User: Which surface of the protein ArsC does this 71-residue minibinder cover?

Target sequence: MSTATKPSVLFVCVHNAGRSQMAAAYTHHLSGGAVEVLSAGSAPADQVNPSAVEAMAEEGIDIIAETPKILTTDAVQSSDVVITMGCGDTCPIFPGKRYEDWELEDPAGKGVDSVRPIRDDIKQRVLTLLDELGVTPVSA

Starting binder: GEDEEEAFLVQILMIHRIRSKEQLERYYEKYKEFYTEEEREILLKFIENFSWNRVVEMFKKRGLEHYLKNQ

Backbone model:
């Protein structure tokens, strides 16, 4: 069946506190839950970046309760698409999976003004990803 | 098939930004336990016969040549 399985996407950055958290939240929100989404970090921070929380709240998306977590091989193996965001060298490559690397500025230690352009770039990349997966975004 | 093997190799080279035989050897040593015997054979054969010209050819075929540029 051409669409029998729900596509799954893993977003990975260094800290799992900014880039991957924002990407995962947009993918979940804009897909209306039609995409199974995970995020992880190669060296997770203690908490989600407060500037990323603020930036996403401006979009009506709440990520304050998210907890940065370590990347596992199991998360990679269970995902259809793996997107690395500045930490590609931490992720084993398995056949039959789609891998992308998104070159994005690291928002760590930056105020919300600096995070907003990173957030906006991520949103556009997520919209492109959903189109490629055949998933119609819910209203933006 | 050969196209599927090349796709596997291209993704390794692209995502891990591998530019040399030595870098690919380090990748193999780090991750070999996660691969099937067939996958290990593909990697080892490519490492043994490593050629930058072949890497460039595989990337050009897929429209991915821009990932090979050094900064």
């Amino acid at each position: 069946m051409s669409t029998a399985t729900k596509p799954s996407v893993l977003f990975v950055c260094v800290h799992n506190a900014g880039r991957s958290q924002m990407a995962a939240a947009y993918t979940h929100h804009l897909s209306g839950g039609a995409v199974e989404v995970l995020s992880a970090g190669s060296a997770p921070a203690d908490q989600v970046n407060p500037s990323a929380v603020e930036a996403m709240a401006e979009e009506g998306i709440d990520i304050i309760a998210e907890t940065p977590k370590i990347l596992t091989t199991d998360a990679v193996q269970s995902s259809d698409v793996v997107i690395t965001m500045g930490c590609g060298d931490t992720c084993p490559i398995f056949p039959g999976k789609r891998y992308e690397d998104w070159e994005l500025e690291d928002p760590a230690g930056k105020g919300v003004d600096s995070v907003r352009p990173i957030r906006d770039d991520i949103k556009q990349r997520v919209l492109t990803l959903l189109d490629e997966l055949g998933v119609t975004p819910v209203s933006a | 098939g050969e196209d599927e093997e090349e796709a596997f190799l291209v993704q390794i080279l692209m995502i891990h930004r591998i530019r040399s035989k030595e870098q690919l050897e380090r990748y193999y040593e780090k991750y070999k336990e996660f691969y099937t015997e067939e996958e290990r054979e593909i990697l080892l054969k490519f490492i043994e016969n490593f050629s930058w010209n072949r890497v460039v050819e595989m990337f050009k075929k897929r429209g991915l040549e821009h990932y090979l540029k050094n900064q």

Model: It covers the target loop from Cys87 to Pro95 and the neighbouring strand around Tyr99 and Asp101, mainly using its first two helices. Every structure and outcome here is computed, with no input from binding measurements. Each candidate is compared with the template, meaning the best design so far.

User: Binder Gln11, in the first helix, rests on target Tyr99 and hydrogen-bonds to the backbone of Lys97 and Tyr99. Does Gln11 to Arg make a stronger binder?

Model: No, it is predicted to be far weaker. No reliable binding arrangement emerges, so there are no new contacts to read. Arginine may be too long and charged to lie against this strand.

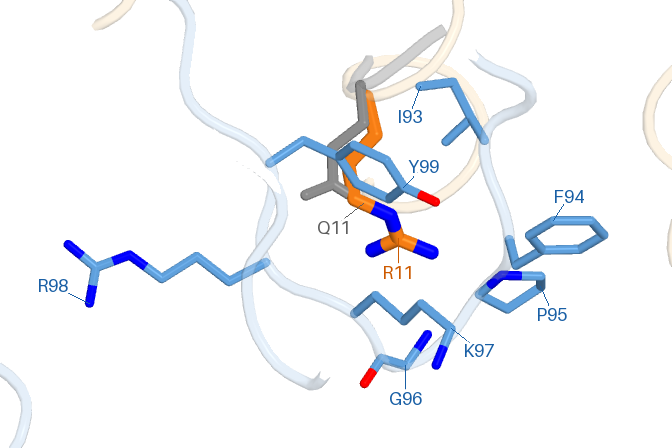
Gln11 to Arg near target Lys97 and Tyr99, with the old side chain gray, the new one orange and target residues blue. The close-ups each come from a single predicted structure, whose polar contacts are dashed; the text follows the consensus of the predictions, so the two can differ.

User: Binder His16 touches target Gly88, Asp89 and Ile93 and hydrogen-bonds to the Gly88 and Cys91 backbone. My budget only covers improvements. Does His16 to Asn, together with Gln11 to Ile, qualify?

Model: It qualifies; predicted binding goes up, and this becomes the template. Ile11 lies against target Ile93 and Tyr99, while Asn16 touches Asp89 and bonds to the Thr90 and Cys91 backbone. Binder Arg17 loses its salt bridge to target Glu103. Covering nonpolar surface while retaining a polar link to the loop may help, but neither replacement can be credited alone.

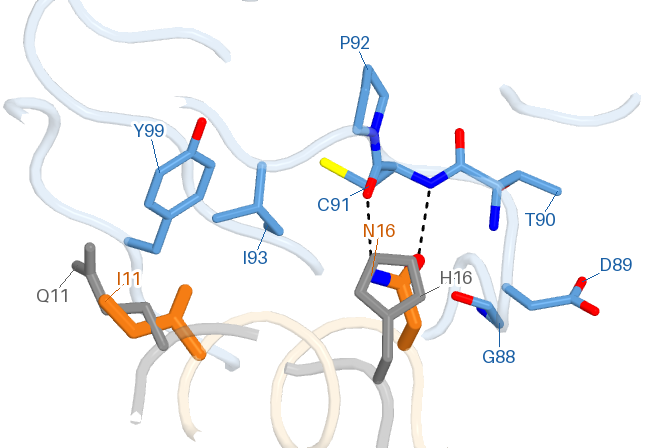
Gln11 to Ile and His16 to Asn, with target Gly88 through Ile93 and Tyr99.

User: Binder Glu39, in the third helix, leans on target Pro95. Glu39 to Asp would impair recognition. True?

Model: Not true; recognition is predicted to improve, and Asp39 joins the template. It still touches Pro95, while binder His66 and Tyr67 gain contacts with target Glu103. The local contact doesn't explain the gain.

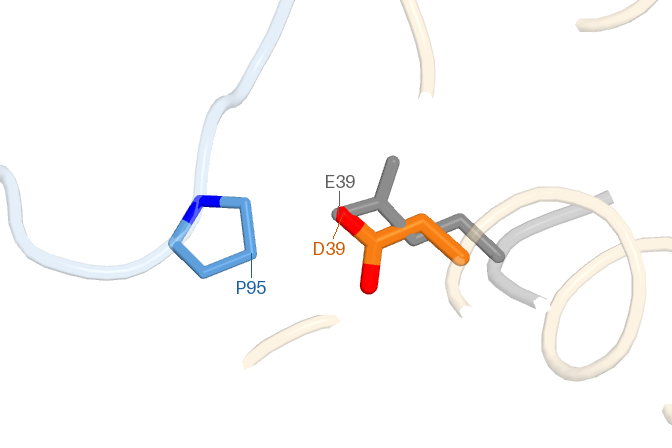
Glu39 to Asp beside target Pro95.

User: Binder Tyr31, in the second helix, covers target Thr90, Cys91 and Pro92 and hydrogen-bonds to the Thr90 backbone. What happens with Tyr31 to Val?

Model: Predicted binding gets much weaker. Val31 reaches only Thr90, and binder Tyr27 loses its bond to the target Ile93 backbone. Valine is probably too short to span the loop as the ring does.

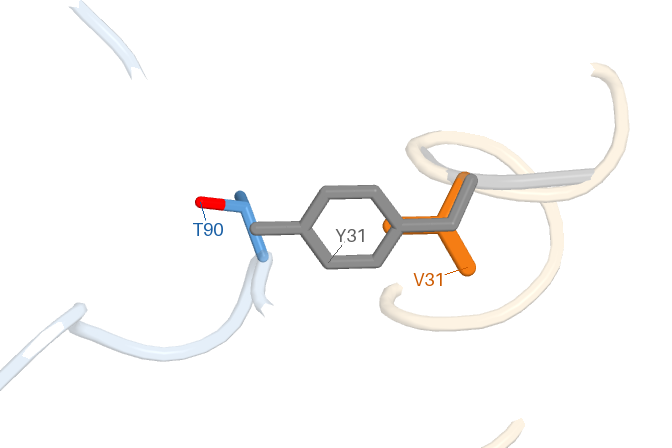
Tyr31 to Val beside target Thr90.

User: Tyr35, in a binder loop, touches target Ile93 and Phe94 and hydrogen-bonds to the Ile93 backbone. Is the Tyr35 to Val candidate stronger than the template?

Model: No, far weaker in the prediction. The binder sits differently, with Val35 against target Ile70. Losing both ring and hydroxyl likely removes an anchor that sets its position.

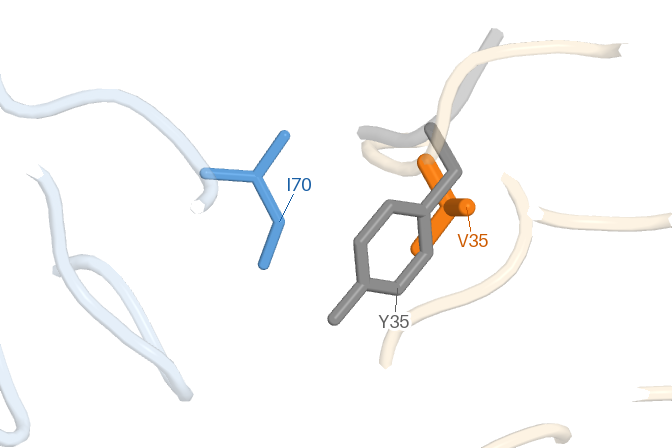
Tyr35 to Val with target Ile70.

User: Binder Tyr27, in the second helix, contacts target Pro92 and also bonds to the Ile93 backbone. Does Tyr27 to Phe earn a place in my budget?

Model: It doesn't; computed binding drops sharply, and the binder has no dependable placement. Phenylalanine keeps the ring and lacks only the hydroxyl, which suggests that the backbone hydrogen bond matters greatly.

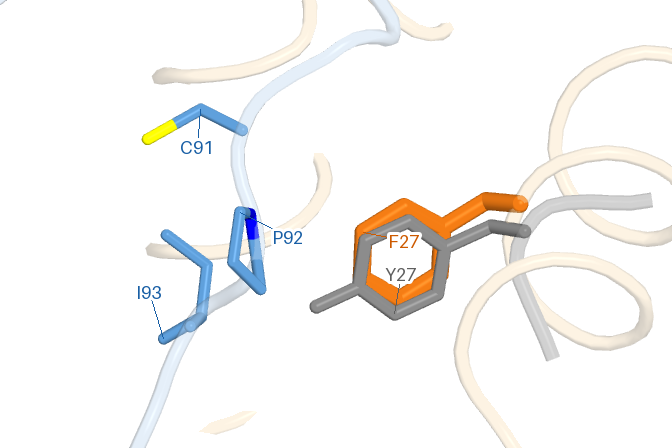
Tyr27 to Phe near target Cys91, Pro92 and Ile93.

User: Binder Phe34, at the end of the second helix, sits against target Thr73 and Phe94. Is it true that Phe34 to Ile would impair recognition?

Model: Not true; predicted recognition improves greatly, and Ile34 is carried forward. It keeps the Phe94 contact and leaves Thr73, while binder Tyr35 trades target Phe94 for Pro95. A compact, branched side chain may let this corner settle better against the loop.

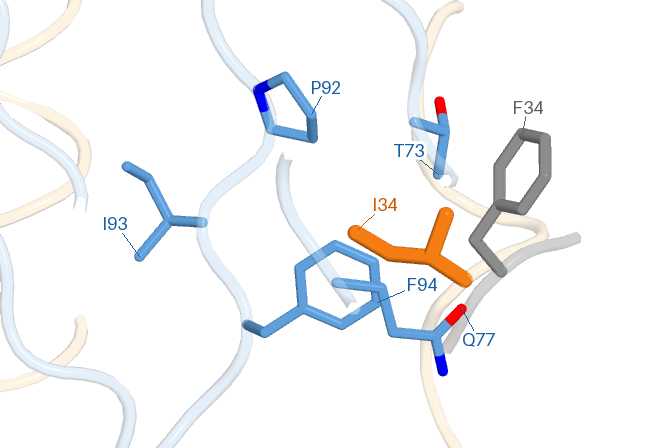
Phe34 to Ile among target Thr73, Pro92 and Phe94.

User: Binder Tyr27 now touches target Thr90, and binder Tyr35 touches Ile93 and Pro95, both still bonding to the Ile93 backbone. What if we combine Tyr27 to Glu and Tyr35 to Val?

Model: Binding is expected to get much weaker. The binder shifts, leaving Glu27 without a lasting partner and Val35 just grazing target Ile70. Losing the bonds to Ile93 is a plausible cause, though this candidate cannot apportion the damage.

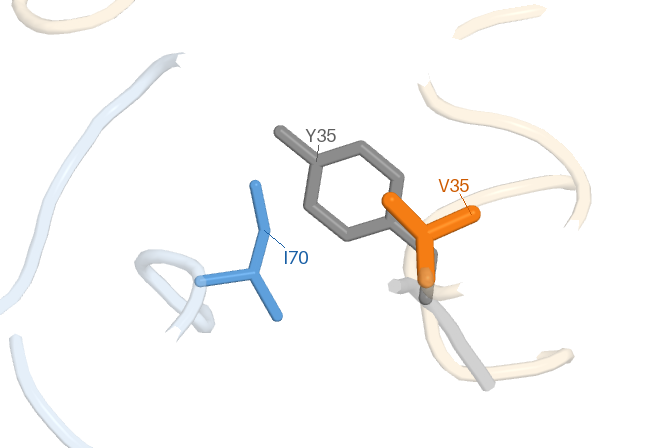
The Tyr35 to Val replacement of this pair, with target Ile70.

User: Does Tyr27 to Gln alone, at that same contact with target Thr90 and Ile93, give a stronger binder?

Model: No, a much weaker one by prediction, with no trustworthy docked structure. Glutamine can donate a hydrogen bond but probably lacks the reach and rigidity. Taken with phenylalanine, this suggests the position needs both ring and hydroxyl.

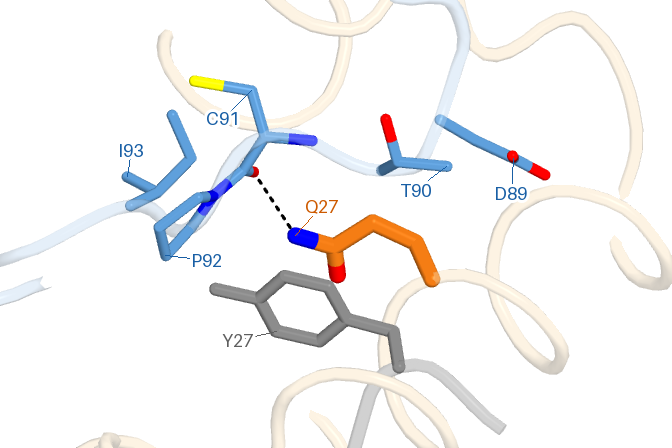
Tyr27 to Gln along target Asp89 through Ile93.

User: Binder Ile34 rests on target Phe94. Is Ile34 to Leu worth paying for?

Model: It isn't; modelled binding falls steeply. Leu34 meets target Thr73 and Pro92 instead of Phe94, and binder Tyr35 comes off Pro95. The two side chains are isomers, so where they branch seems to matter more than size or greasiness.

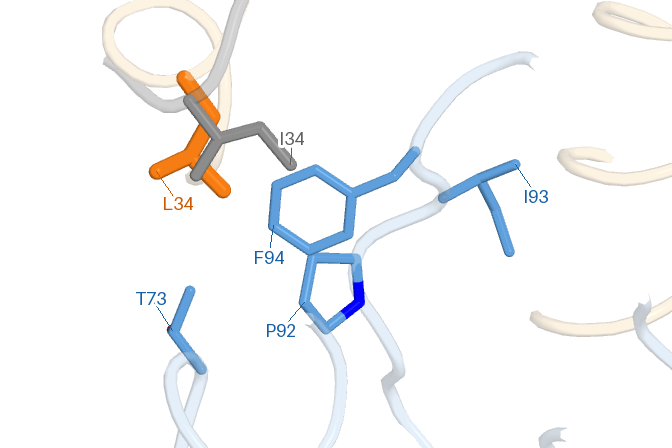
Ile34 to Leu among target Thr73, Pro92 and Phe94.

User: Binder Tyr35 has its backbone bond and its contacts with target Ile93 and Pro95. Tyr35 to Met would impair recognition. True?

Model: True, predicted recognition is impaired. The binder adopts another orientation, with Met35 on target Ile70. Methionine offers nonpolar bulk but cannot replace the hydroxyl's bond, so bulk alone appears insufficient.

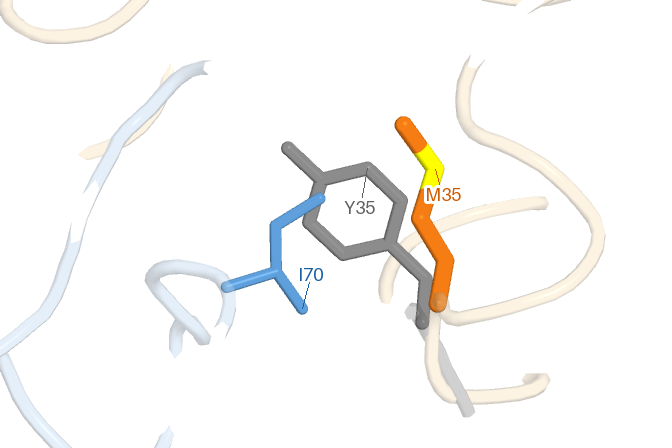
Tyr35 to Met with target Ile70.

User: Binder Tyr31 hydrogen-bonds to target Thr90 and covers the loop through Pro92, while binder Ile34 meets Phe94. What happens with Tyr31 to Arg plus Ile34 to Asn?

Model: Computed binding gets far weaker. The binder relocates, putting Arg31 against target Ala43 and Asn34 against Ile70. These polar side chains probably suit the proline and phenylalanine surface poorly, although their effects can't be separated.

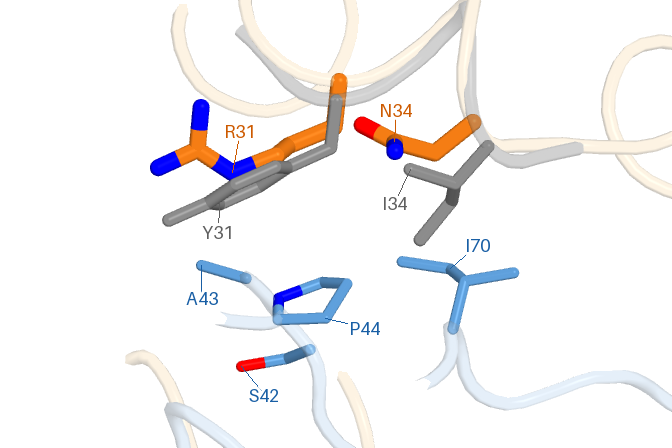
Tyr31 to Arg and Ile34 to Asn with target Ala43 and Ile70.

User: Binder Ile15, in the first helix, nestles among target Thr84, Cys91, Ile93, Tyr99 and Asp101. Is Ile15 to Arg stronger than the template?

Model: No, it is predicted to be far weaker, and no convincing complex forms. Although Asp101 offers an opposite charge, the pocket is largely nonpolar, and burying a long, charged side chain there is likely costly.

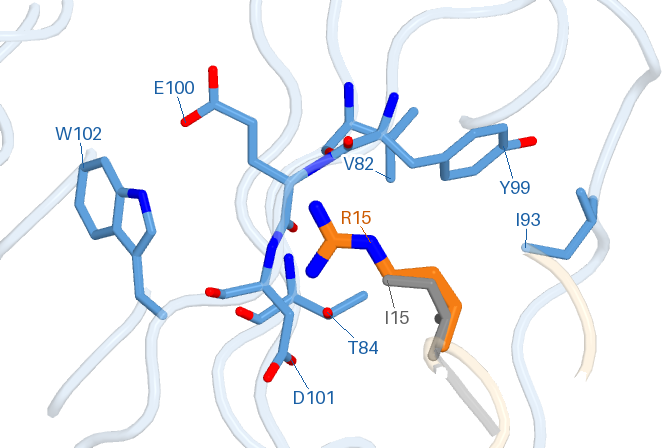
Ile15 to Arg among target Thr84, Ile93, Tyr99 and Asp101.

User: Beside that pocket, binder Asn16 touches target Thr90 and Cys91 and bonds to the Cys91 backbone. Does Ile15 to Glu with Asn16 to Val qualify for my budget?

Model: It doesn't; expected binding goes far down. Glu15 retains only target Ile93, Val16 merely brushes Asp89 and Ile93, and binder His66 and Tyr67 lose their hydrogen bonds to Glu103 and Asp101. An acid near Asp101 and the missing backbone bond could both contribute.

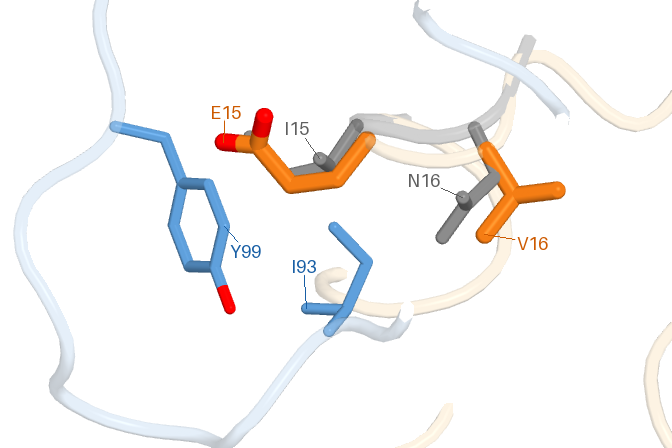
Ile15 to Glu and Asn16 to Val with target Ile93 and Tyr99.

User: Binder Lys30, in the second helix, hydrogen-bonds to target Thr90. Lys30 to Met would impair recognition. True?

Model: Not true; predicted recognition stays about steady, and the template keeps lysine. Met30 only skims target Asp89. The lost bond presumably adds little, as is common where water competes at an interface's edge.

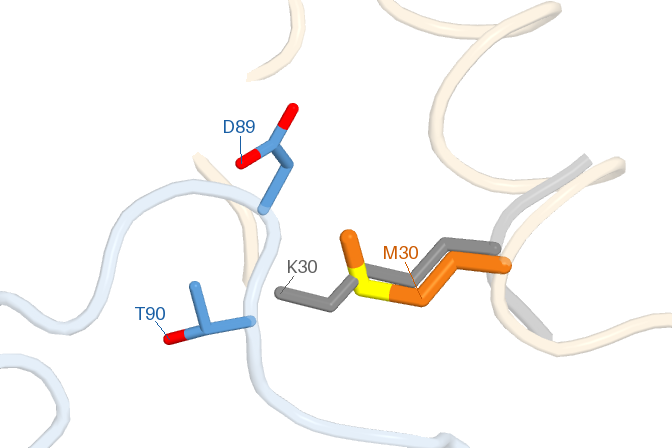
Lys30 to Met near target Asp89 and Thr90.

User: Back at the pocket between target Ile93 and Tyr99, what happens if we go with Ile15 to Trp?

Model: Modelled binding gets much weaker, and the binder's position becomes uncertain. Tryptophan is hydrophobic but probably too large, suggesting that the pocket restricts size as well as charge.

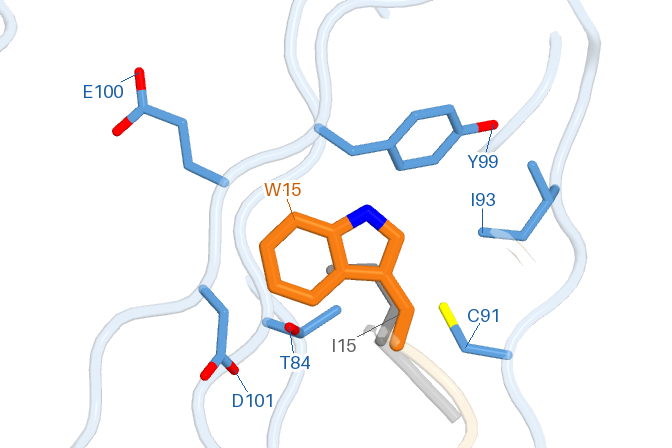
Ile15 to Trp among target Thr84, Cys91, Ile93 and Tyr99.

User: Binder Asn16 has that bond to the target Cys91 backbone. Is the Asn16 to Leu candidate a stronger binder?

Model: No, it is predicted to be weaker. Leu16 touches target Gly88, Asp89, Cys91 and Ile93, but the bond is gone, and binder Ile11 lifts off Ile93 and Tyr99. The new nonpolar contact apparently fails to repay those losses.

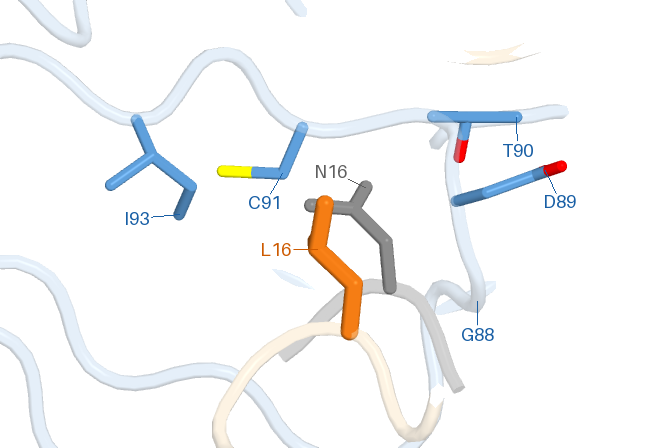
Asn16 to Leu beside target Gly88, Asp89, Cys91 and Ile93.

User: At the binder's contact with target Phe94, does Ile34 to Glu merit the expense?

Model: It doesn't; predicted binding declines heavily. The binder takes a different position, with Glu34 against target Ile70. A carboxylate is likely a poor partner for the nonpolar Phe94 ring.

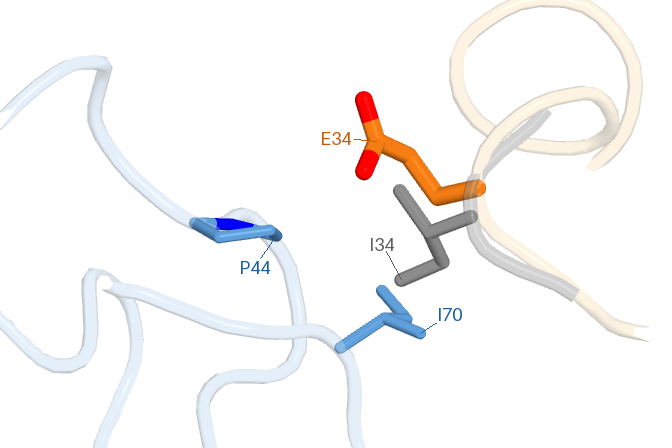
Ile34 to Glu with target Pro44 and Ile70.

User: Asn16 to Lys, where the binder meets target Thr90 and Cys91, would impair recognition. True?

Model: True, and severely so in the prediction, which yields no credible bound arrangement. Despite the nearby target Asp89, lysine is probably too long to reproduce asparagine's close backbone bond.

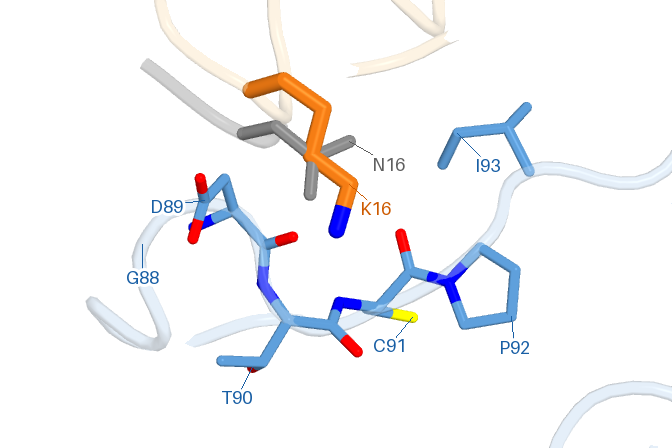
Asn16 to Lys along target Gly88 through Ile93.

User: Which design comes out best overall?

Model: The one carrying Gln11 to Ile, His16 to Asn, Phe34 to Ile and Glu39 to Asp. It is predicted to bind far better than the start, with a confidently modelled interface.

Its sequence: GEDEEEAFLVIILMINRIRSKEQLERYYEKYKEIYTEEDREILLKFIENFSWNRVVEMFKKRGLEHYLKNQ

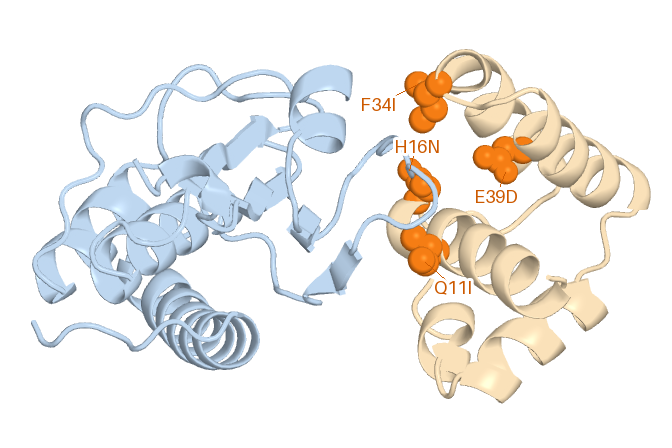
The final complex, with the target pale blue, the binder pale orange and side chains that differ from the start as orange spheres.

User: So what does this target want from a binder?

Model: The predictions favor nonpolar cover around target Ile93, combined with hydrogen bonds to that loop's backbone. On the binder's first helix, Phe8, Ile11, Ile12 and Ile15 supply the cover, though Phe8 and Ile12 are never varied. Position 15 suits a medium-sized hydrophobic side chain, and position 16 a short polar one that reaches target Cys91.

They also favor tyrosines at binder positions 27, 31 and 35, bonding to the target backbone at Ile93 and Thr90, and isoleucine at 34 against Phe94. Binder Arg17, His66 and Tyr67 add polar contacts with target Asp101 and Glu103. Aspartate is preferred at binder position 39, although it lies outside the final interface, and position 30 tolerates methionine.

They argue against removing those tyrosines, putting charge or great bulk at 15, using leucine or lysine at 16, and placing an acid or even leucine at 34.